# Comparing antibody Fv variants against a GIY-YIG domain-containing protein

The target was a bacterial GIY-YIG domain-containing protein.

Target sequence: MDKHYVYILKCKDNSLYTGWTTDIEKRLKAHNSGKGAKYTKSRKPVELVYKEEFDNKSDALRREAAIKSLTRKQKLALINKH

Starting Fv, numbered sequentially along each chain: VH: QVQLQQSGPRLVRPSQTLSLTCAISGDSISRTVNSWSWIRQSPSRGLEWLGRTYLQYRWLNDYAVSVKSRITVNPDTSRNQFTLQLNSVTPEDTALYYCARFYNLHDYFDIWGQGTLVTVSS VL: QSALTQPASVSGSPGQSITISCTGTSSEIGDNNIISWYQQHPDKAPKVLLYEVSKRPSGVSSRFSGSKSGNTASLTISGLQAEDQADYHCSSRVSFDYVVFGGGTKLTVL

In silico complex, binder last:
Amino acid sequence: MDKHYVYILKCKDNSLYTGWTTDIEKRLKAHNSGKGAKYTKSRKPVELVYKEEFDNKSDALRREAAIKSLTRKQKLALINKH
Amino acid sequence: QVQLQQSGPRLVRPSQTLSLTCAISGDSISRTVNSWSWIRQSPSRGLEWLGRTYLQYRWLNDYAVSVKSRITVNPDTSRNQFTLQLNSVTPEDTALYYCARFYNLHDYFDIWGQGTLVTVSS
Amino acid sequence: QSALTQPASVSGSPGQSITISCTGTSSEIGDNNIISWYQQHPDKAPKVLLYEVSKRPSGVSSRFSGSKSGNTASLTISGLQAEDQADYHCSSRVSFDYVVFGGGTKLTVL
């Protein structure tokens, strides 16, 4: 069963980045090597501060979109609950 | 209320291993937003960060260079606790040892254990 | 790993303002805003007063303020009170994987 993850990174400038992946290790290494996303490329290093696991891609993508629409305050509340 | 409760022996002989345990109540050790550190305090060196354990894609460790060859910090998720092992101790390792939670979003130690004074003496 | 430099002791009278300095390198202080301050009363664990140079966690009095200039961070305590008599420690998260503390400052309230 393939696992899908929605995650939040804290960037060097203290901003928050939301993403989706099937492999957190590869994705985090990609972000920190400057090959992850345009947003994180100039904000290295990044660290994982939140993750959620899903059994299917559709649920993960829906959740990713929902989290991206949150304000910073709402994202912090989400992170602190988990 | 989150609390950190320390336990372990207070007297250790030179060349032996110092072992301490920090039990967590009111929070899960597996929360990714936190990391779990050991810090010691002596009159001559003040507060000294020793190392941490934390969960990313797997459990990871970071250790201070000064102790890296001798230290191990391990999580125990089933008991919701983490441990310090410091090998080959000398009298210079005599100190008040704290465990502490580091809150990664604001980058400070927000919860501390009660402290354990460990004396290394023959 | 060298400790950040703090004065060993400072003193002040009730009602005065005092400032405690914390000096390091550019990577520790000058170019780094991940700096926190801790208050420690005798026989107690440290308690955070400030983070990110000058931000206060909930419940910390506005009498505590922080600033940074060059490679020196500063903690200022205004309206000094007897209960402020304690040790004060600065800290820098120098990199992702390590934290350094200052040597500590003993504040005496006269």
């Amino acid at each position: 069963m393939d696992k899908h993850y929605v995650y939040i990174l804290k960037c060097k400038d203290n901003s928050l980045y939301t993403g989706w992946t099937t492999d957190i290790e590869k994705r985090l290494k990609a972000h920190n090597s400057g090959k992850g996303a345009k947003y994180t490329k100039s904000r290295k290093p990044v660290e994982l501060v939140y993750k959620e696991e899903f059994d299917n891609k559709s649920d993960a993508l829906r959740r990713e979109a929902a989290i991206k629409s949150l304000t910073r305050k709402q994202k912090l509340a989400l992170i602190n609950k988990h | 209320q989150v609390q950190l409760q320390q336990s372990g022996p207070r007297l250790v002989r030179p060349s032996q291993t110092l072992s301490l345990t920090c039990a967590i109540s009111g929070d899960s050790i597996s929360r990714t937003v936190n990391s779990w550190s050991w810090i010691r305090q002596s009159p001559s060196r003040g507060l000294e960060w020793l190392g941490r354990t934390y969960l990313q894609y797997r459990w990871l460790n970071d250790y201070a260079v000064s102790v890296k060859s001798r230290i191990t910090v391990n999580p125990d998720t089933s008991r919701n606790q983490f441990t310090l092992q410091l090998n080959s101790v000398t009298p210079e390792d005599t100190a008040l040892y704290y465990c502490a939670r580091f809150y990664n979003l604001h980058d400070y130690f927000d919860i501390w254990g009660q402290g354990t004074l460990v004396t290394v003496s023959s | 790993q060298s400790a950040l430099t703090q004065p060993a002791s400072v003193s002040g009278s009730p009602g005065q303002s005092i400032t405690i300095s914390c000096t390091g390198t550019s990577s520790e202080i000058g170019d780094n805003n991940i700096i926190s301050w801790y208050q420690q009363h005798p026989d107690k664990a440290p308690k955070v007063l400030l983070y990110e140079v000058s931000k206060r966690p909930s419940g910390v009095s506005s009498r505590f303020s922080g600033s940074k200039s060059g490679n020196t961070a500063s903690l200022t305590i205004s309206g000094l009170q007897a209960e402020d008599q304690a040790d004060y420690h600065c800290s820098s998260r120098v990199s992702f994987d390590y934290v350094v503390f200052g040597g500590g400052t003993k504040l005496t309230v006269l």

All structures and binding outcomes here are computed predictions, with no experimental measurements behind them.

## Round 1: VH Q56I and VL R93Y

VH Gln56 lay against target Leu48 and hydrogen-bonded to its backbone, while its own backbone bonded to target Lys51. VL Arg93 formed a salt bridge with target Glu47. For Q56I and R93Y together, the predicted binding verdict was unfavorable, and the starting design remained the parent sequence. The variant could not be placed reliably on the target, and the effects of the two substitutions could not be separated.

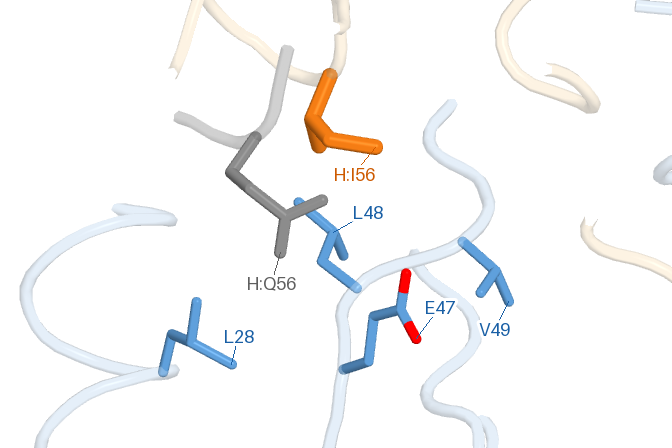
VH Q56I, with the old side chain in gray, the new one in orange, and target Leu28, Glu47, Leu48 and Val49 in blue. The close-ups each come from a single predicted structure, whose polar contacts are dashed; the discussion ignores those that don't recur across predictions.

## Round 2: VH R31Q

VH Arg31, in CDR-H1, hydrogen-bonded to the backbone of target Asn80 and Lys81 and rested against His82. Due to R31Q, the modelled interaction was undermined, and the substitution was dropped. No dependable binding arrangement emerged. Helix ends like this one expose backbone carbonyls, which probably suited long, positive arginine better than neutral glutamine.

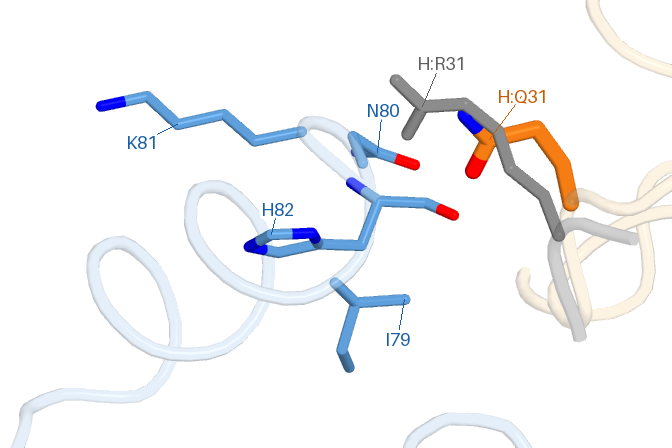
VH R31Q beside target Ile79, Asn80, Lys81 and His82.

## Round 3: VH L105I

VH Leu105, in CDR-H3, sat on a hydrophobic patch formed by target Val49, Leu76 and Ile79. All told, the L105I variant was predicted to bind far more strongly, and it became the parent sequence. Ile105 still touched Val49 and Leu76 but no longer Ile79, so added contacts did not explain the gain. Isoleucine branches closer to the backbone, and that shape may have fitted the patch more comfortably.

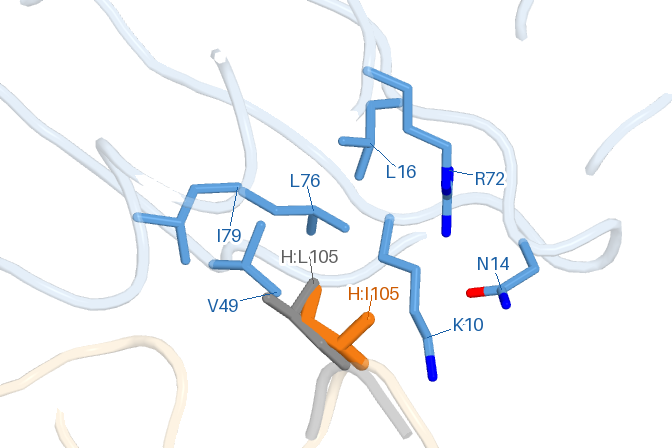
VH L105I among target residues including Val49, Leu76 and Ile79.

## Round 4: VH L55F and VH I105L

VH Leu55 had no lasting contact with the target, while VH Ile105 touched target Val49 and Leu76. The binder was modified through L55F and I105L, and its computed affinity fell sharply, so neither was kept.

Phe55 reached target Lys51 and Leu105 regained target Ile79. Elsewhere, VH Gln56 lost its bond to target Leu48, and VH Val33 left target Val49. Undoing round 3 plausibly accounted for the fall, though Phe55's own effect remained unknown.

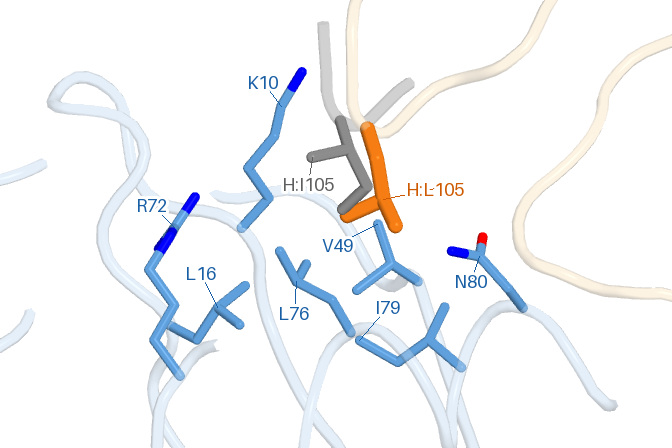
VH I105L with nearby target residues including Val49, Leu76 and Ile79.

## Round 5: VH R31E

VH Arg31 bonded to the backbone of target Asn80 and Lys81 and leaned on Lys81 and His82. Looking at R31E, the predicted verdict was strongly unfavorable, and the parent sequence stood. The variant's position on the target was uncertain. Glutamate's negative side chain cannot donate hydrogen bonds, making it a likely mismatch for backbone carbonyls.

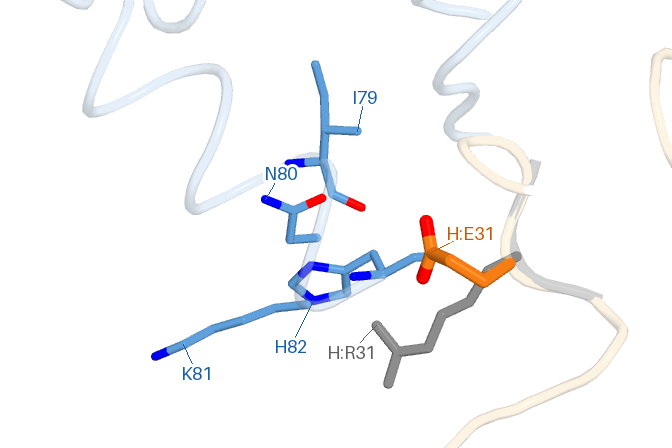
VH R31E, overlaid on the parent sequence's pose, near target Ile79 through His82.

## Round 6: VH D107E

VH Asp107 formed a salt bridge with target Lys10, close to the like charge of target Glu47. Due to D107E, the predicted interaction was weakened, so aspartate stayed.

Glu107 kept the bridge and pressed against Lys10. However, VH Asn104 lost its contacts with target Lys10 and Glu47, and VL Glu52 lost its hydrogen bond to target Asn14. The longer side chain may have preserved the charge pair at its neighbors' expense.

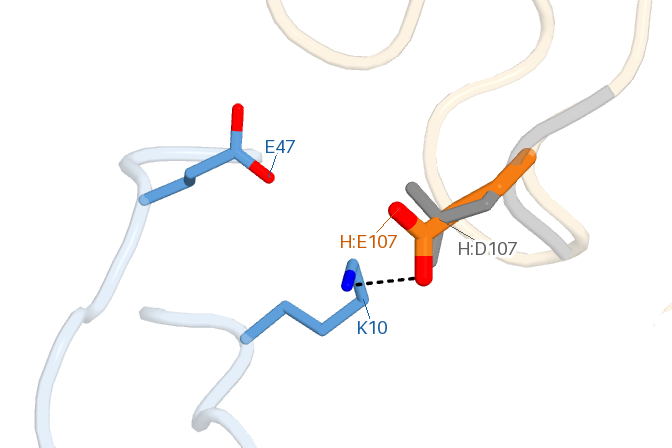
VH D107E with target Lys10 and Glu47.

## Round 7: VH N104A

VH Asn104 touched target Glu47 and hydrogen-bonded through its own backbone to target Lys10. Overall, the N104A variant was expected to bind more strongly, and it became the parent sequence, now carrying L105I and N104A.

Ala104 kept the backbone bond and gave up Glu47. VH Gln56 also lost its bond to target Lys51, and VH Tyr57 left target Leu28. These losses did not explain the improvement, though a small side chain might have avoided the cost of partly burying a polar amide.

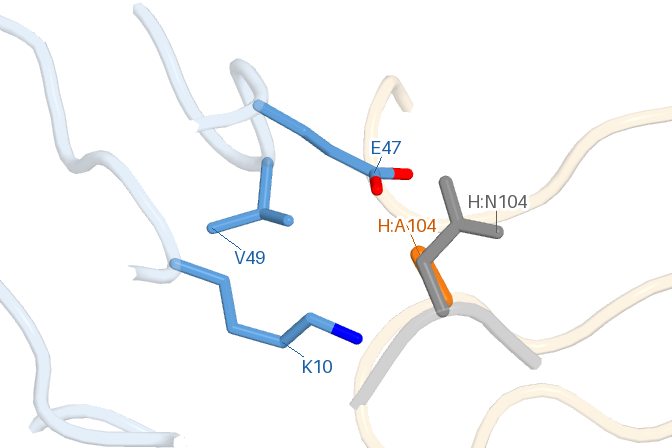
VH N104A near target Lys10, Glu47 and Val49.

## Round 8: VH Y57N

VH Tyr57, in CDR-H2, lay across Ile24 and Glu25 of a target helix and hydrogen-bonded to Glu25. With Y57N, the binder's computed affinity fell, and tyrosine was retained. Asn57 touched only Ile24. VH Arg58 gained a salt bridge to Glu25, while VH Gln56 lost its bond to target Leu48. Asparagine probably could not replace the ring's broad coverage of the helix.

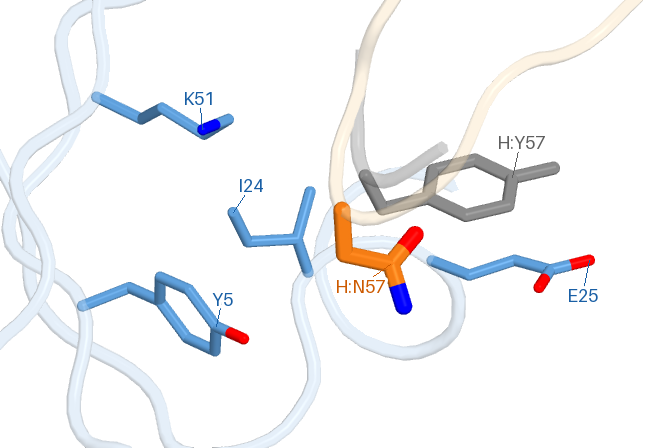
VH Y57N facing target Tyr5, Ile24, Glu25 and Lys51.

## Round 9: VH Y57L

Leucine next replaced VH Tyr57, the ring resting on target Ile24 and Glu25. For Y57L, the predicted verdict was strongly unfavorable, leaving the parent sequence unchanged.

Leu57 touched target Tyr5, Ile24 and Lys51, and VH Arg58 again paired with Glu25. Meanwhile, VH Val33 and Gln56 lost hydrogen bonds to the target backbone at Val49 and Leu48, respectively. Hydrophobicity alone seemed insufficient at a site that apparently favored tyrosine's flat ring and polar tip.

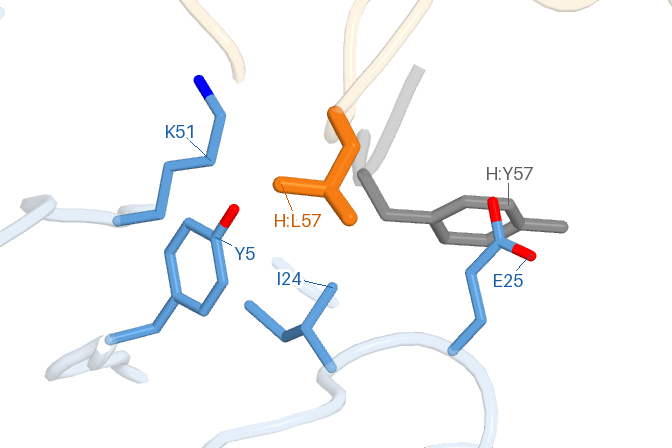
VH Y57L with target Tyr5, Ile24, Glu25 and Lys51.

## Round 10: VL R93M

VL Arg93, in CDR-L3, paired with target Glu47 while lying near positively charged target Lys10. Due to R93M, the modelled interaction was badly undermined, and the variant was set aside. Met93 made no persistent contact, and the Fv sat differently on the target. Losing the salt bridge probably outweighed any relief from repulsion by Lys10.

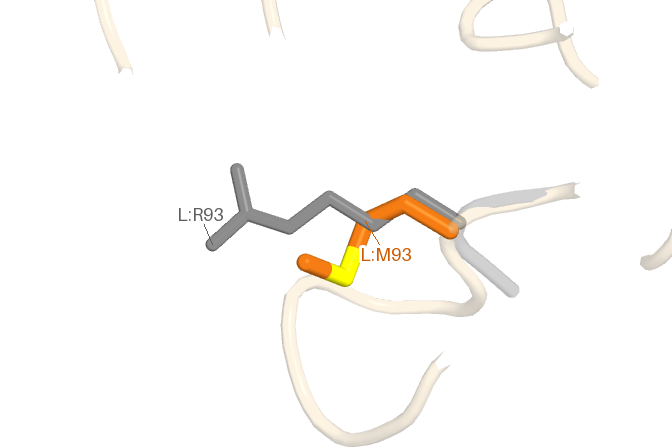
VL R93M, with the earlier binder overlaid on the new pose and no target residue close enough to draw.

## Round 11: VH R31Q

R31Q was tried again, now alongside L105I and N104A. Here VH Arg31 bonded to the backbone of target Asn80 and Lys81 and lay against Lys81. All told, the variant was predicted to bind far more weakly and was discarded. As in round 2, no trustworthy pose emerged, suggesting that the altered CDR-H3 could not make up for losing arginine.

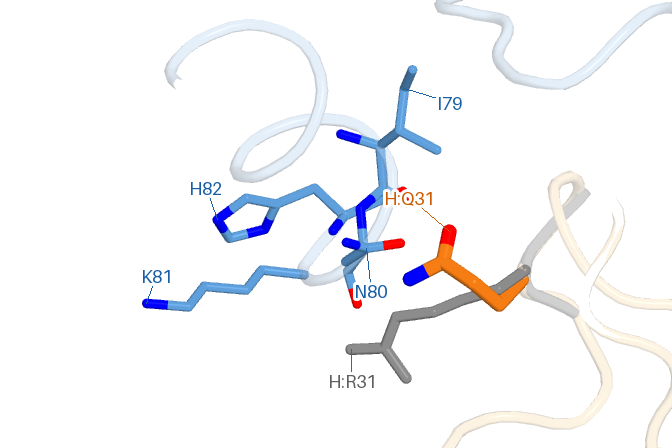
VH R31Q, superimposed on the parent sequence's pose, beside target Ile79 through His82.

## Round 12: VH Q56M

VH Gln56 touched target Leu48 and hydrogen-bonded to its backbone. When the binder was modified through Q56M, its predicted affinity fell, so glutamine stayed.

Met56 contacted target Leu28 and Leu48 and bonded through its backbone to target Lys51. The hydrogen bond to Leu48 disappeared, as did the backbone bond between VH Val33 and target Val49. Extra nonpolar contact apparently did not compensate for losing the amide's hold on the strand.

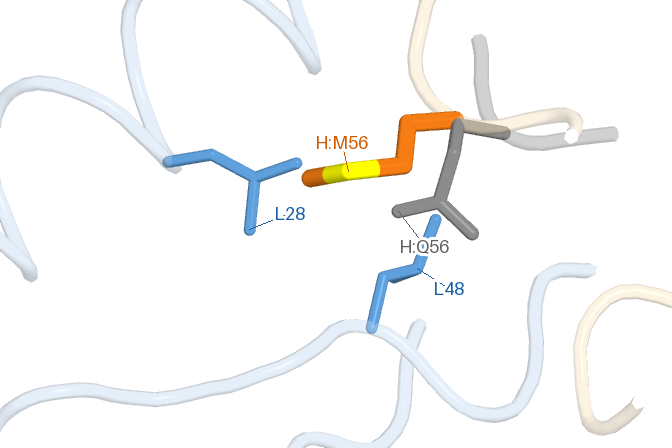
VH Q56M next to target Leu28 and Leu48.

## Round 13: VH R31E

R31E was repeated with N104A now present, replacing the VH arginine that bonded to the backbone of target Asn80 and Lys81. The computed binding verdict was strongly unfavorable, and Arg31 remained. Again the complex could not be modelled with confidence, consistent with this helix end preferring a positive hydrogen-bond donor.

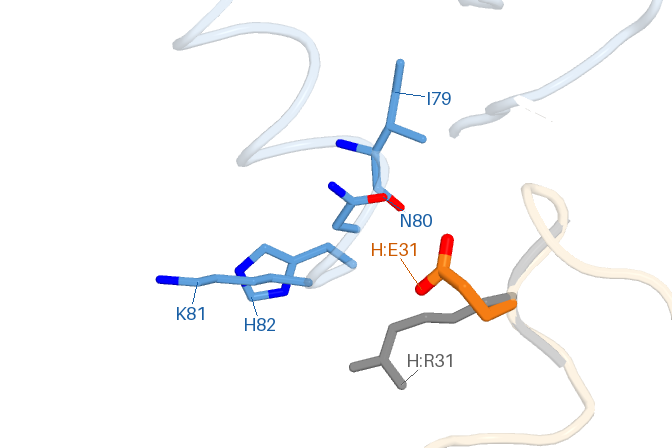
VH R31E, laid onto the parent sequence's pose, with target Ile79 through His82.

## Round 14: VH Y103N

VH Tyr103, in CDR-H3, rested on target Asn80 and hydrogen-bonded to it. Due to Y103N, the predicted interaction was severely undermined, and the substitution was rejected. Asn103 only grazed Asn80. Although asparagine can form hydrogen bonds, it probably lacked the reach and surface of tyrosine.

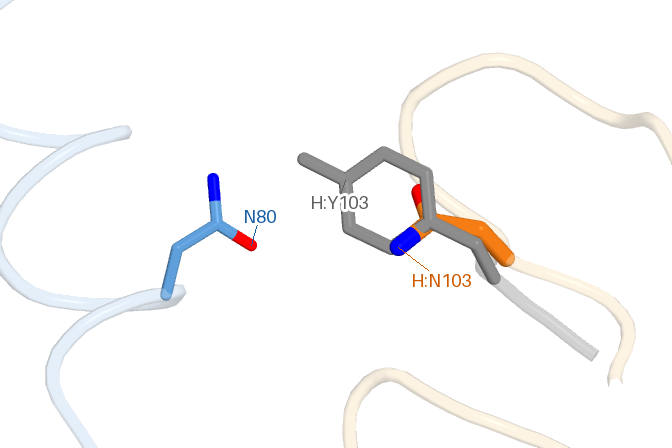
VH Y103N opposite target Asn80.

## Round 15: VH I105V

VH Ile105 contacted target Val49 and Leu76. On balance, the I105V variant was expected to bind far more weakly, so isoleucine stayed. Val105 touched only Leu76. Valine shares isoleucine's branching and leucine shares its size, yet both fared much worse, suggesting that the patch favored the two features together.

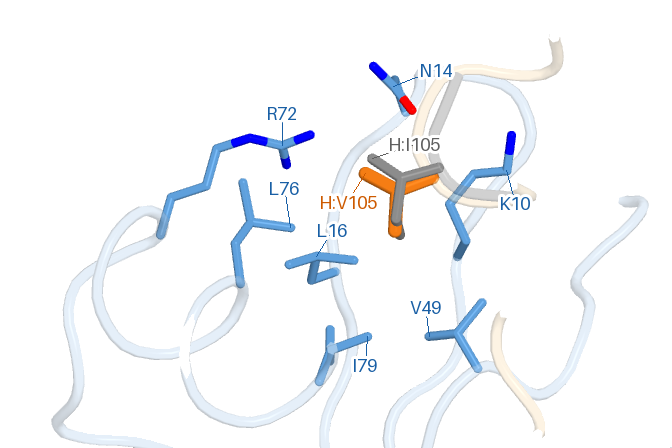
VH I105V among target residues including Val49, Leu76 and Ile79.

## Round 16: VL R93Y

R93Y, part of round 1, now stood alone, replacing the VL arginine that formed a salt bridge with target Glu47. With this change, the binder's modelled affinity fell steeply, and the parent sequence was kept. Tyr93 hydrogen-bonded to Glu47, but a neutral bond appeared to be a poor replacement for a charge pair.

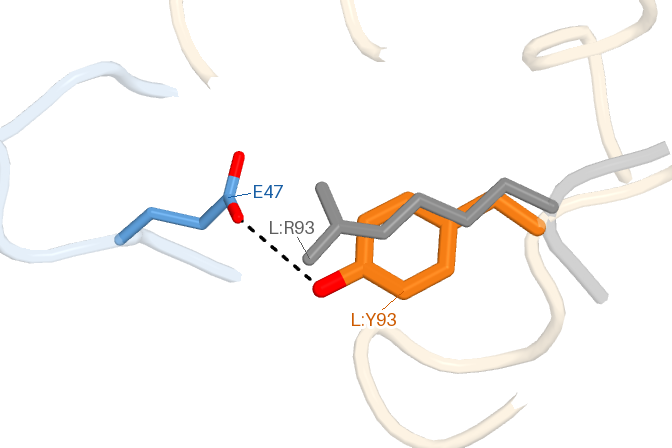
VL R93Y beside target Glu47.

## Round 17: VL R93P

Proline then replaced VL Arg93, the partner of target Glu47. Looking at R93P, the predicted verdict was strongly unfavorable, and arginine was retained. Pro93 had no stable contact with the target. Proline may also have constrained the loop, but the missing positive charge was common to every substitution tried here.

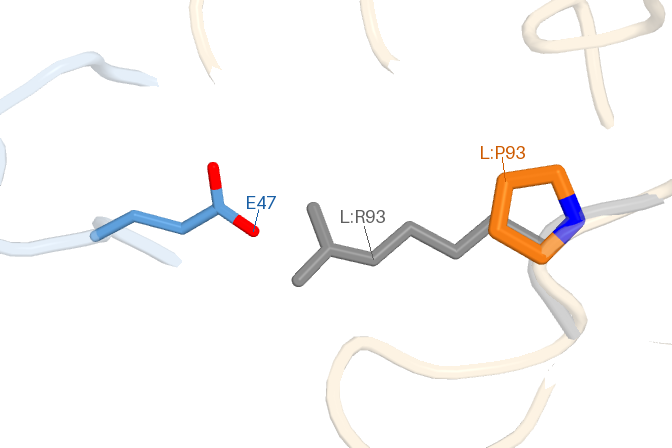
VL R93P near target Glu47.

## Round 18: VH T32V and VL E52N

VH Thr32 lay against target Leu48 and Val49, while VL Glu52 only brushed target Asn14. Due to T32V and E52N together, the predicted interaction was greatly reinforced, and both were carried forward.

Val32 kept threonine's contacts and added target Lys51, whereas Asn52 still only brushed Asn14. VH Gln56 regained its bond to Lys51, VH Tyr57 returned to target Leu28, and VL Phe96 reached target Lys10. VH Arg31 stopped leaning on target Lys81, and VH Val33 lost its backbone bond to Val49.

Exchanging threonine's hydroxyl for a methyl group may have suited the hydrophobic stretch of strand. Neither substitution was tested alone, however, so the credit belonged to the pair.

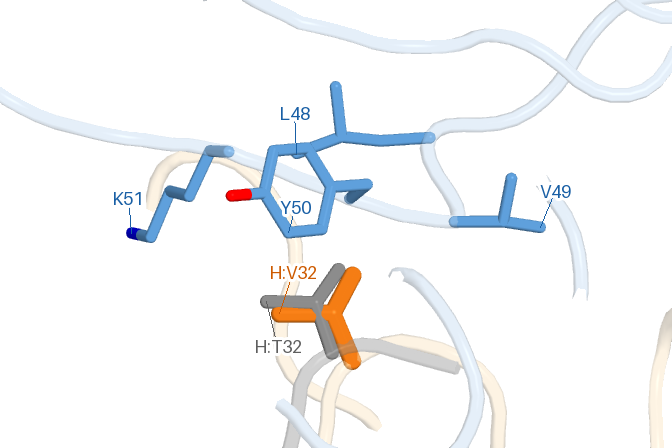
VH T32V along target Leu48, Val49, Tyr50 and Lys51.

## The top-ranked design

The best design carried VH T32V, N104A and L105I with VL E52N. It ranked far above the start in predicted binding, and its interface was modelled with confidence.

Final Fv: VH: QVQLQQSGPRLVRPSQTLSLTCAISGDSISRVVNSWSWIRQSPSRGLEWLGRTYLQYRWLNDYAVSVKSRITVNPDTSRNQFTLQLNSVTPEDTALYYCARFYAIHDYFDIWGQGTLVTVSS VL: QSALTQPASVSGSPGQSITISCTGTSSEIGDNNIISWYQQHPDKAPKVLLYNVSKRPSGVSSRFSGSKSGNTASLTISGLQAEDQADYHCSSRVSFDYVVFGGGTKLTVL

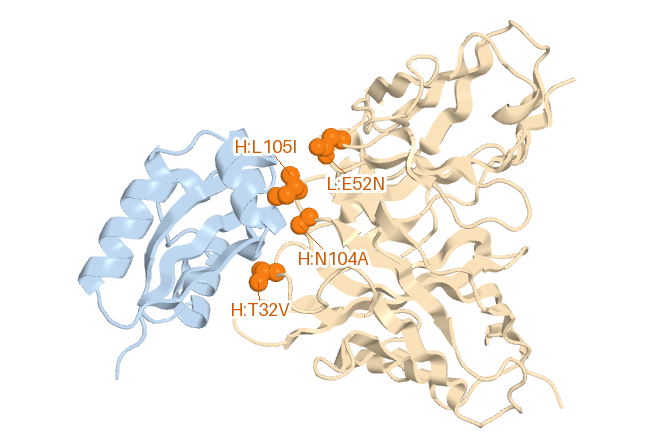
The whole final complex, with the target in pale blue, the binder in pale orange, and side chains that differ from the start as orange spheres.

## What this target wants from a binder

At the target's C-terminal helix, the predictions favored arginine at VH 31 to bond with the backbone, and tyrosine at VH 103 to reach Asn80. Beside target Leu76, they favored isoleucine specifically at VH 105.

Along the target strand from Leu48 to Lys51, they favored a hydrogen-bonding glutamine at VH 56, with an aromatic tyrosine at VH 57 covering the neighboring helix. A nonpolar valine at VH 32 also fitted this strand, though it was tested only alongside VL Asn52.

Around target Glu47 and Lys10, they favored complementary charges from VL Arg93 and the short VH Asp107. A small alanine was preferred at VH 104, where the backbone made the hydrogen bond.

The changes to avoid, by these predictions, were removing either arginine's charge, shrinking either tyrosine, or trading the amide at VH 56 for a nonpolar side chain. Even close chemical relatives, such as glutamate at VH 107 and leucine or valine at VH 105, lowered the predicted affinity.